An antibody Fv against 8-oxo-dGTP diphosphatase

The starting design is an antibody Fv set against the 8-oxo-dGTP diphosphatase of Bacillota. All structures and binding changes described here come from computation, not experiment.

Starting design: VH: QVQLVQSGAELKKPGASVKLSCKASGYDFTKHHISWVKQATGQGLEWIGEINPGSGYTYYNEKFKGRATLTADKSTSTAYMELRSLRSEDSAVYFCAREDGTFDFDIWGTGTTVTVSS VL: DIQMTQSPSSLSASVGDRVTITCKASDHINNLVAWYQQKPGQAPRLLISGASTRATGVPSRFSGSGTGKDYTLTISSLQPEDFATYYCQQDGGDTITFGGGTKVEIK

Target: MNAAERTVAAVKGVIVNEGKILMVQRSAQDETGAGSWECPGGKIDFGEELEAALVREIREETGITVQVENILYASSFQTDPSRQVVLLTYLCRTQEQDVTLSPEHAHYLWASKEQAKRKMPAAILEDFEKHGVFELREWENE

Here is the predicted structure of the unmutated complex.
């Protein structure tokens, strides 16, 4: 019986403010991806709407409230031979810049486009390029 | 165990090019960026740029863009910096340094001295 | 580019003295600051990461602090082996930049 294989859904936010996006660095004690920079977000609770889950995860992780705009792309990847993640990446906006990190993250940065390209893991960078995330007008300061 | 071994000193004339090497050992070369840093005699440190050996992406200090080229060879775990159109102001020690996955340089090479004289 | 203004450029102190070196960033860099020690003829050595975290093997007399634009390296009791030049470094901007350095000399 092949009971171990699972597909889980997660949401991530490309959170823009004044021409920058919010990036967070995973804690050194994190079992997977320790020290990696990423966009905030996480798994969806059963019965939870996608955008509500994203707002909740971002608030839990960063203490800020965002407005979810639109989906940018969907992707999938395996974390091990029996677990697949379907990831939905959304554009988000906020007026709040003061971040209070939860324990799973060590540092944060409001990153310019160039900083984001420098800090992102290769897989995320590839997705951003493939889906035109670096071409968004939101990188320009309003 | 973790180390960066840099190539030997170079003597060049103005207008020439130089290509410096930085061989990594003791860790997964593709998991850390490599930066290059210039230090002229008796002077401070100046960042030239970085390369992600896993993806091949490079980023340069604007001052060196167009003259510096960073490359990496995954098969030999070696990073390279080529500096073209050398001037006397390019005389310096050039370090390679490993980023610890964030913004710190936790391992440094011993440096390569480049002398540019007419 | 974010400029790191490091002061003083040099100082003389006695063994046992408390030494304070400061760096001021031209913009907020969100604690993305490192401090390095460099002795003559050697590569820099990482002392402090993330503004306040000592690197492995760094003696407890070295400490870092600061927020926003203002960062400090403190040596609580200077030892003979602490003769060196110290640099701050930021990566809170588009490019990595270093402070101008502080040469610490013993009286």
């Amino acid at each position: 019986m092949n009971a171990a294989e699972r597909t889980v859904a997660a949401v991530k936010g490309v959170i823009v403010n004044e021409g920058k996006i919010l990036m967070v660095q995973r804690s050194a004690q994190d079992e997977t991806g320790a020290g990696s920079w990423e966009c905030p977000g996480g798994k969806i609770d059963f019965g939870e709407e996608l955008e509500a889950a994203l707002v909740r995860e971002i608030r839990e992780e960063t203490g800020i409230t965002v407005q979810v705009e639109n989906i940018l792309y969907a992707s999938s990847f395996q974390t091990d031979p029996s677990r697949q993640v379907v990831l939905l990446t959304y554009l988000c906006r906020t007026q709040e810049q003061d971040v209070t990190l939860s324990p799973e993250h060590a540092h944060y940065l409001w990153a310019s486009k160039e900083q984001a390209k420098r800090k992102m893991p290769a897989a995320i960078l590839e997705d951003f390029e493939k889906h035109g995330v670096f071409e968004l007008r939101e990188w320009e300061n309003e | 165990q973790v180390q960066l071994v840099q190539s030997g000193a170079e003597l060049k004339k103005p207008g020439a090019s130089v290509k410096l090497s930085c061989k990594a050992s003791g860790y997964d070369f593709t998991k850390h960026h490599i930066s290059w840093v210039k230090q002229a005699t008796g002077q401070g440190l100046e960042w030239i740029g970085e390369i992600n050996p896993g993806s091949g992406y490079t980023y340069y200090n604007e001052k060196f863009k167009g003259r510096a080229t960073l490359t990496a060879d995954k098969s030999t775990s070696t990073a390279y910096m080529e500096l073209r159109s050398l001037r006397s102001e390019d005389s310096a020690v050039y370090f390679c340094a490993r980023e610890d996955g964030t913004f710190d340089f936790d391992i440094w090479g011993t440096g390569t001295t480049v002398t540019v004289s007419s | 580019d974010i400029q790191m203004t490091q002061s003083p450029s040099s100082l003389s102190a006695s063994v046992g003295d408390r030494v304070t070196i400061t760096c001021k960033a031209s913009d907020h860099i969100n604690n993305l600051v490192a401090w390095y020690q460099q002795k003559p003829g050697q590569a820099p050595r990482l002392l402090i990461s993330g503004a306040s975290t000592r690197a492995t093997g760094v003696p407890s007399r070295f400490s870092g602090s600061g927020t926003g634009k203002d960062y400090t390296l403190t040596i609580s009791s200077l030892q003979p082996e602490d003769f060196a030049t110290y640099y701050c470094q930021q990566d809170g901007g588009d490019t990595i930049t270093f402070g101008g350095g502080t040469k610490v000399e013993i009286k």

Numbering is sequential along each chain. Binder residues are labelled VH or VL, and unlabelled residues belong to the target.

The Fv sits across a helical stretch and the neighbouring strands. Arg118 forms salt bridges with VH Glu50 and VL Asp91, and the latter also pairs with Lys119. VH Tyr59 rests on Glu114 and Arg118, while VH Tyr57 lies against Leu125 and hydrogen-bonds to Glu129. In CDR-L3, the backbones of VL Gly92 and VL Gly93 bond to Gln115, and VL Asp94 bonds to Ser112 and Arg118. On the strands, VL Leu32 covers Trp37 and Leu109. Each trial is compared with the working design, the best one so far.

Trial 1. VH Thr102Ser with VL Asn31Glu comes out ahead in the prediction, and both are kept. In CDR-H3, threonine only grazes Gln25, Trp37 and Lys119, whereas serine hydrogen-bonds to Gln25. Losing the methyl group may let the hydroxyl turn toward this strand. The CDR-L1 glutamate brushes His107, where asparagine had no lasting contact. The gain cannot be assigned to either mutation alone.

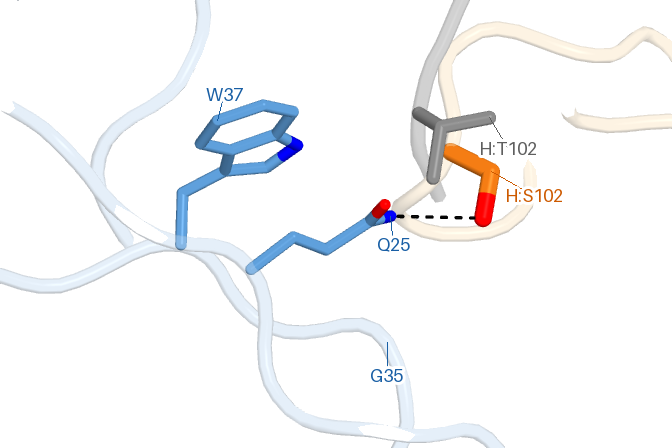
VH Thr102Ser beside Gln25, Gly35 and Trp37, with the old side chain gray, the new one orange and the target's residues blue. Dashes in these pictures mark polar contacts in a single prediction; only those that persist from model to model count as bonds in the text.

Trial 2. VH Phe103His gives a better predicted binder and is carried forward. The CDR-H3 phenylalanine lies against Trp37, Arg118 and Lys119. Histidine stays against Lys119 and adds a hydrogen bond to its backbone. A smaller ring with polar nitrogens probably suits this charged part of the helix better than a purely hydrocarbon one.

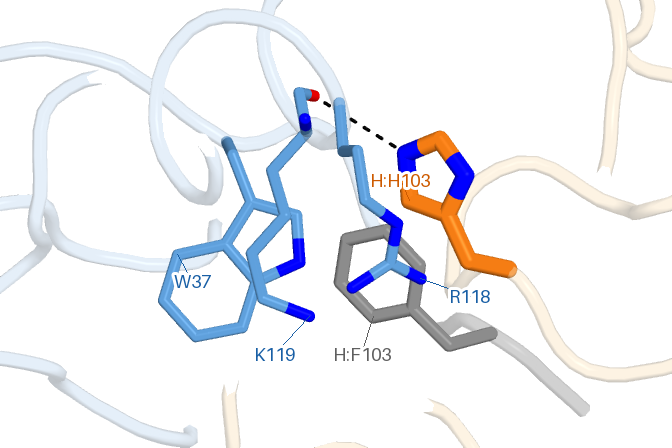
VH Phe103His with Trp37, Arg118 and Lys119.

Trial 3. VH His103Tyr with VL Asn30Ile falls far behind in the prediction, and neither is kept. The histidine had bonded to Lys119, and the CDR-L1 asparagine had skimmed His107, Tyr108 and Leu109. No reliable pose emerges for the variant, so its contacts are unknown. Tyrosine, longer than either histidine or phenylalanine, may crowd the helix, but the branched isoleucine could also be responsible.

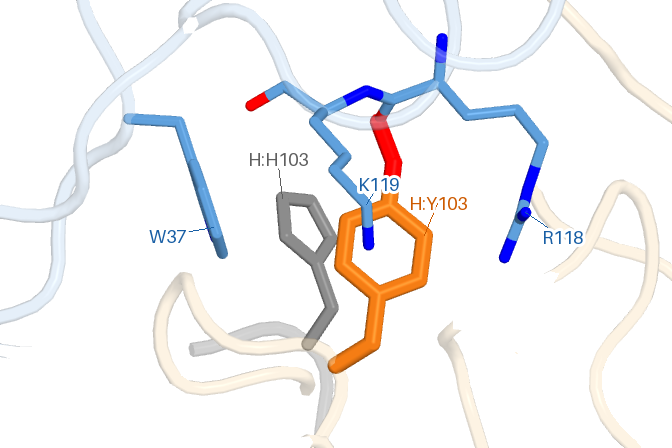
VH His103Tyr with Trp37, Arg118 and Lys119.

Trial 4. VL Asp91Thr is predicted to be severely damaging and is dropped. This CDR-L3 aspartate forms salt bridges with Arg118 and Lys119, along with a backbone hydrogen bond to the lysine. The variant cannot be placed on the target with confidence. Threonine offers no counter-charge, which suggests that these basic residues need an acidic partner here.

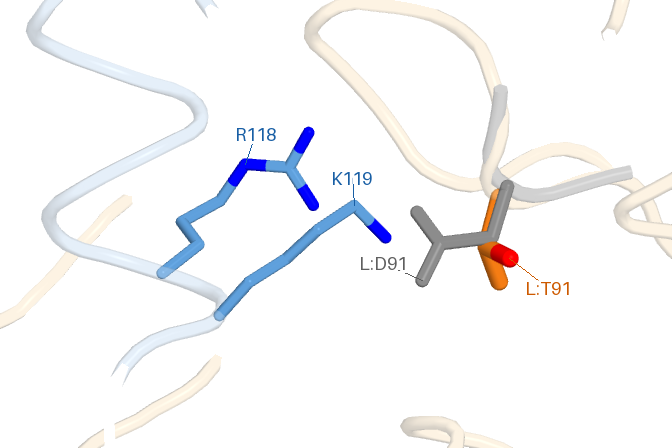
VL Asp91Thr with Arg118 and Lys119.

Trial 5. VL Gly92Leu yields a much poorer predicted binder, leaving the working design unchanged. The glycine bonds to Gln115 through its backbone, and the leucine variant has no dependable pose. A branched, nonpolar side chain may fit badly at this point in CDR-L3, though no new contacts are available to confirm the cause.

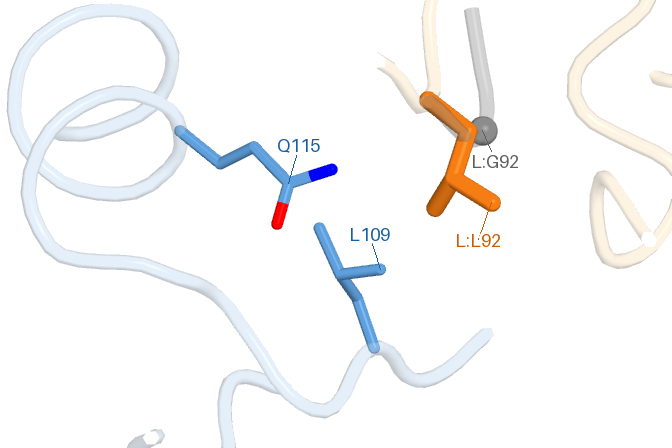
VL Gly92Leu with Leu109 and Gln115.

Trial 6. VL Gly50His comes out behind in the prediction and is set aside. Where the CDR-L2 glycine scarcely reaches His107, histidine leans on it and forms a hydrogen bond. Elsewhere, VL Leu32 loses its contact with His107, while VL Asn30, VL Asp94 and VL Ile96 gain packing against Leu109, Glu114 and Arg118, respectively. The added ring may shift the binder unfavorably, but the contacts do not clearly explain the loss.

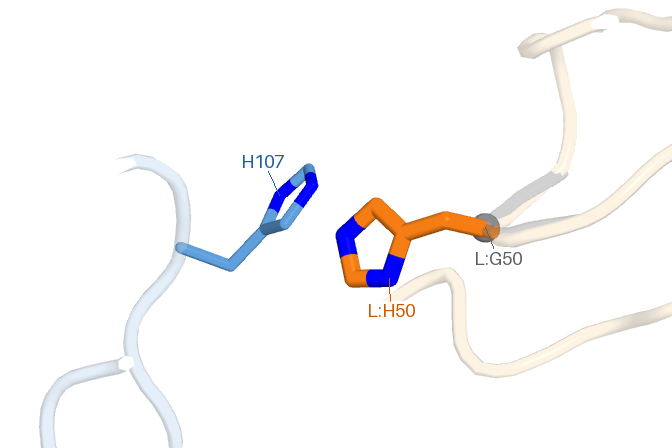
VL Gly50His with His107, the old binder laid onto the new pose.

Trial 7. VH Gly101Gln is predicted to be advantageous and joins the working design. Glycine makes only glancing contact with Gln25, Gly35, Ser36 and Trp37. Glutamine extends from CDR-H3 to rest on Gly35 and hydrogen-bond to Ser36, so its length and amide seem well matched to these small strand residues. Backbone hydrogen bonds also appear from VL Gly50 to His107 and from VL Gly93 to Arg118.

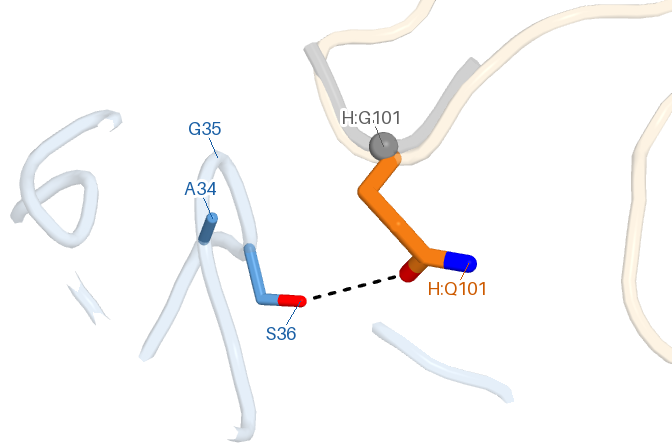
VH Gly101Gln with Ala34, Gly35 and Ser36.

Trial 8. VL Ile96Leu is predicted to be tolerated, without benefit, so isoleucine stays. Either isomer makes only faint contact with Arg118 from CDR-L3. The backbone bond from VL Gly93 to Arg118 disappears at no evident cost.

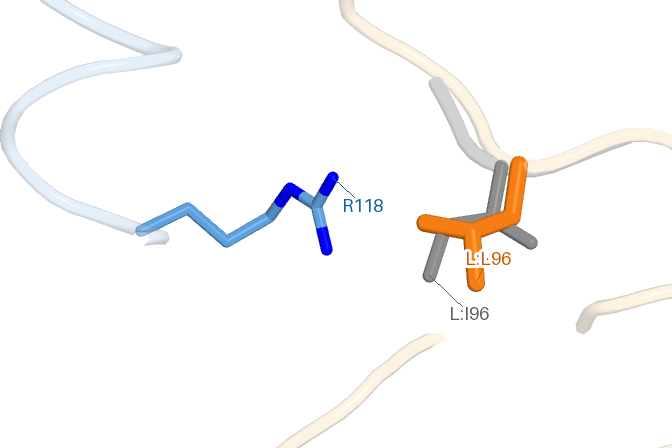
VL Ile96Leu with Arg118.

Trial 9. VH Ser102Asn with VL Asp91Tyr is a far poorer predicted binder, and both are discarded. The mutations replace the hydroxyl that bonds to Gln25 and the carboxylate that pairs with Arg118 and Lys119, and no trustworthy pose results. In light of trial 4, the missing charge could account for this. The effect of the asparagine remains unknown.

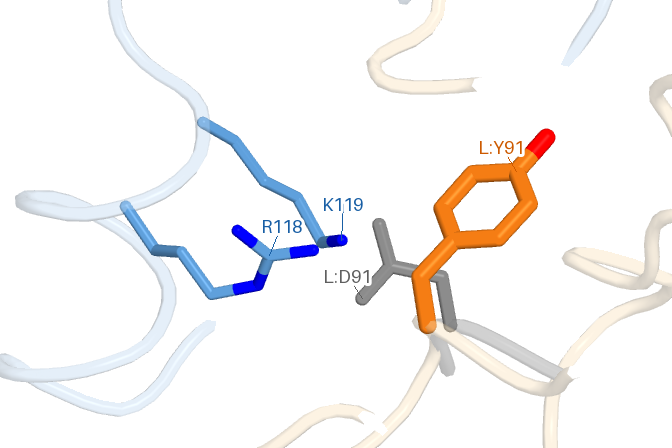
VL Asp91Tyr with Arg118 and Lys119.

Trial 10. VH Ser55Asn with VH Tyr57Asp comes out ahead in the prediction, and the pair is adopted. In CDR-H2, the asparagine only skims Leu125, as the serine did. The tyrosine had lain against Leu125 and Glu129 and hydrogen-bonded to the latter, whereas aspartate brings a like charge close to Glu129. That would ordinarily be unfavorable, and the contacts do not explain the improvement.

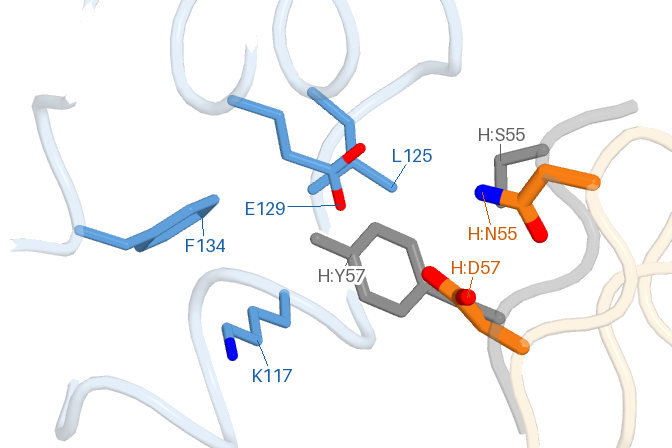
VH Tyr57Asp and VH Ser55Asn with Lys117, Leu125, Glu129 and Phe134.

Trial 11. VL Ile96Leu, tried on the updated working design, finishes level in the prediction and is not retained. Both side chains again just reach Arg118, which suggests that the position of the branch matters little at so loose a contact.

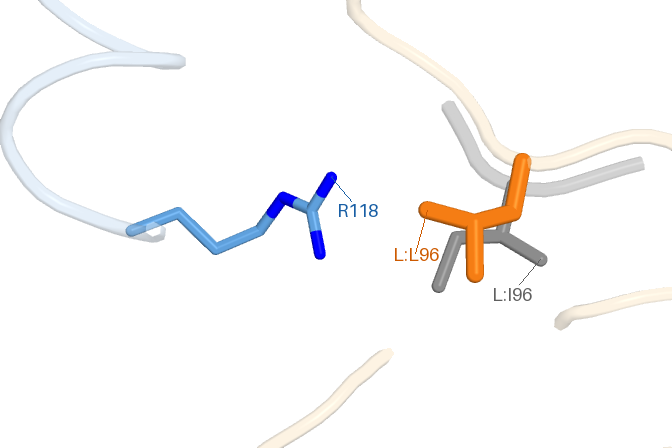
VL Ile96Leu, in the updated design, with Arg118.

Trial 12. VL Asn30Met leaves predicted binding about the same, and the working design stands. Asparagine by now hydrogen-bonds to Tyr108, while methionine lies against that residue instead, and VL Glu31 loses its packing on His107. Polar and nonpolar contacts appear to serve about equally at this spot.

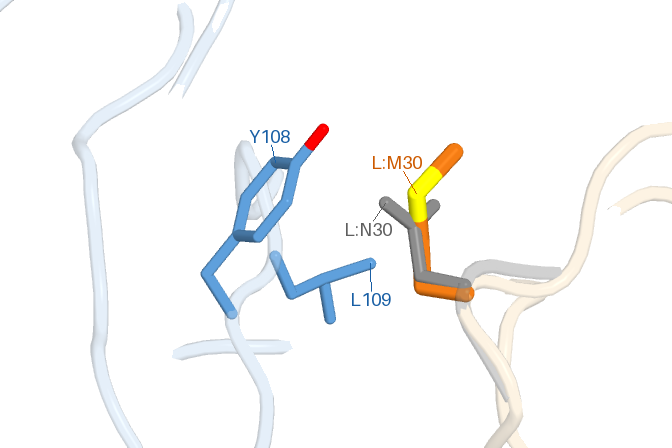
VL Asn30Met with Tyr108 and Leu109.

Trial 13. VH Gly54Arg, VH Glu99Val, VL Asn30Tyr and VL Gly92His together make a better predicted binder, and all are kept. In CDR-H2, where glycine had no lasting contact, arginine forms salt bridges with Glu126 and Glu129, a natural match for this acidic patch. VL His92 preserves the backbone bond to Gln115 and settles against Leu109, so the failure of leucine in trial 5 probably reflects shape or polarity more than a strict need for glycine. VL Tyr30 gives up the bond to Tyr108 and only grazes it and His107. Neither residue at VH position 99 steadily touches the target. Elsewhere, VH Lys31 pairs with Glu126, VH Asn55 bonds to Glu129, and VH Gln101 bonds to the Ala34 backbone. Lost are the bonds from VH Tyr59 and VH His103 to the backbones of Lys117 and Lys119, and the salt bridge from VL Asp91 to Arg118. No single mutation can be credited.

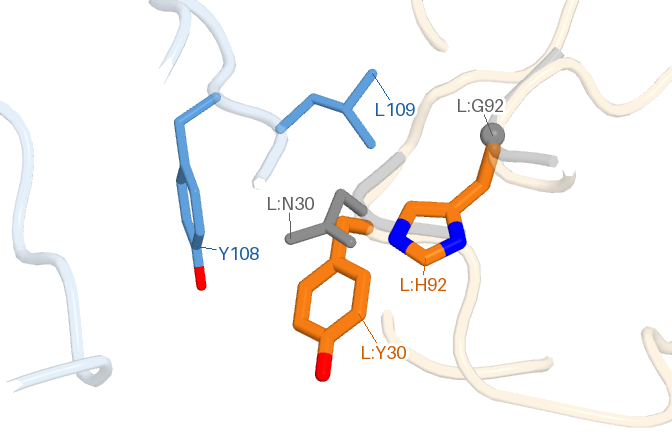
VL Gly92His and VL Asn30Tyr with Tyr108 and Leu109.

Trial 14. VH Glu50Tyr, VH Tyr59Ala, VL Leu32Met and VL Ile96Val together come out far behind in the prediction, and none is kept. VH Tyr50 lies against Arg118 as glutamate did, but without its charge. VH Ala59 gives up the ring's coverage of Glu114, Lys117 and Arg118. VL Met32 holds Trp37 and Leu109 but not His107, and VL Val96 falls short of Arg118. VH Ser102 also loses its bonds to Gln25 and Trp37, and VH His103 its packing on Arg118. Bonds gained from VH His103 to Lys119 and from VL Asp91 to Arg118 do not compensate. Reduced coverage of the helix is a plausible cause, though the mutations are not separated.

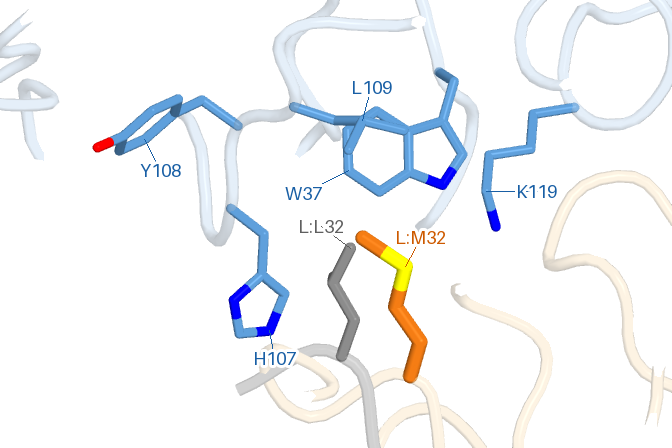
VL Leu32Met with Trp37, His107, Tyr108, Leu109 and Lys119.

Trial 15. VL Glu31Met is predicted to be neutral, so glutamate remains. Each side chain only brushes His107, and the charge at this CDR-L1 position seems to contribute little.

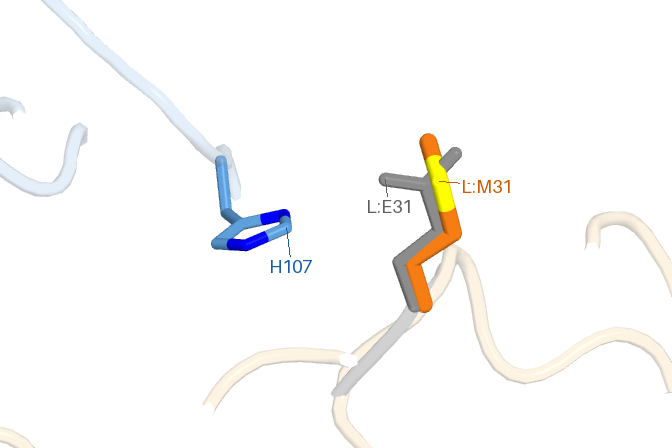
VL Glu31Met with His107.

Trial 16. VL Gly93Asp makes no clear difference to predicted binding and is not adopted. The glycine's backbone bond to Gln115 gives way to a faint contact, while neighbouring VL Asp94 gains packing against Glu114. These changes in CDR-L3 may roughly cancel.

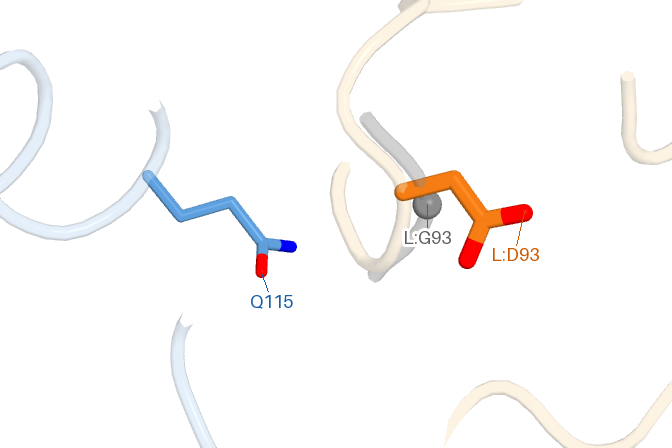
VL Gly93Asp with Gln115.

The best design overall is that of trial 13, a far better predicted binder than the start, with a confidently modelled interface. It carries Gly54Arg, Ser55Asn, Tyr57Asp, Glu99Val, Gly101Gln, Thr102Ser and Phe103His in VH, and Asn30Tyr, Asn31Glu and Gly92His in VL.

Final design: VH: QVQLVQSGAELKKPGASVKLSCKASGYDFTKHHISWVKQATGQGLEWIGEINPRNGDTYYNEKFKGRATLTADKSTSTAYMELRSLRSEDSAVYFCARVDQSHDFDIWGTGTTVTVSS VL: DIQMTQSPSSLSASVGDRVTITCKASDHIYELVAWYQQKPGQAPRLLISGASTRATGVPSRFSGSGTGKDYTLTISSLQPEDFATYYCQQDHGDTITFGGGTKVEIK

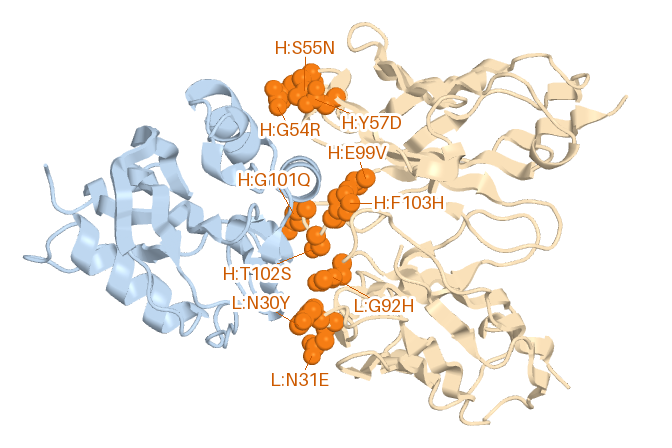
The whole final complex, with the target pale blue, the binder pale orange and the side chains that differ from the start as orange spheres.

The predictions favor a binder that matches the charges along the helical stretch. The clearest case is an acid at VL position 91, facing Arg118 and Lys119, with a small polar ring at VH position 103 beside it. VH Glu50 and the aromatic VH Tyr59 cover Arg118, while VH Arg54 and VH Lys31 meet the acidic patch at Glu126 and Glu129, although none of these is tested alone.

Along the strands, the predictions favor a long amide at VH position 101 and, less certainly, a small hydroxyl at VH position 102. The nonpolar VL Leu32 covers Trp37 and Leu109, and CDR-L3 holds Gln115 through its backbone, with glycine or histidine at VL position 92. VL positions 30, 31, 93 and 96 accept some variation.

The predictions argue against neutralizing VL Asp91, placing leucine at VL position 92, or replacing VL Gly50 with histidine. Tyrosine at VH position 103 and the removal of side-chain coverage around Arg118 are also suspect, though each is seen only alongside other mutations.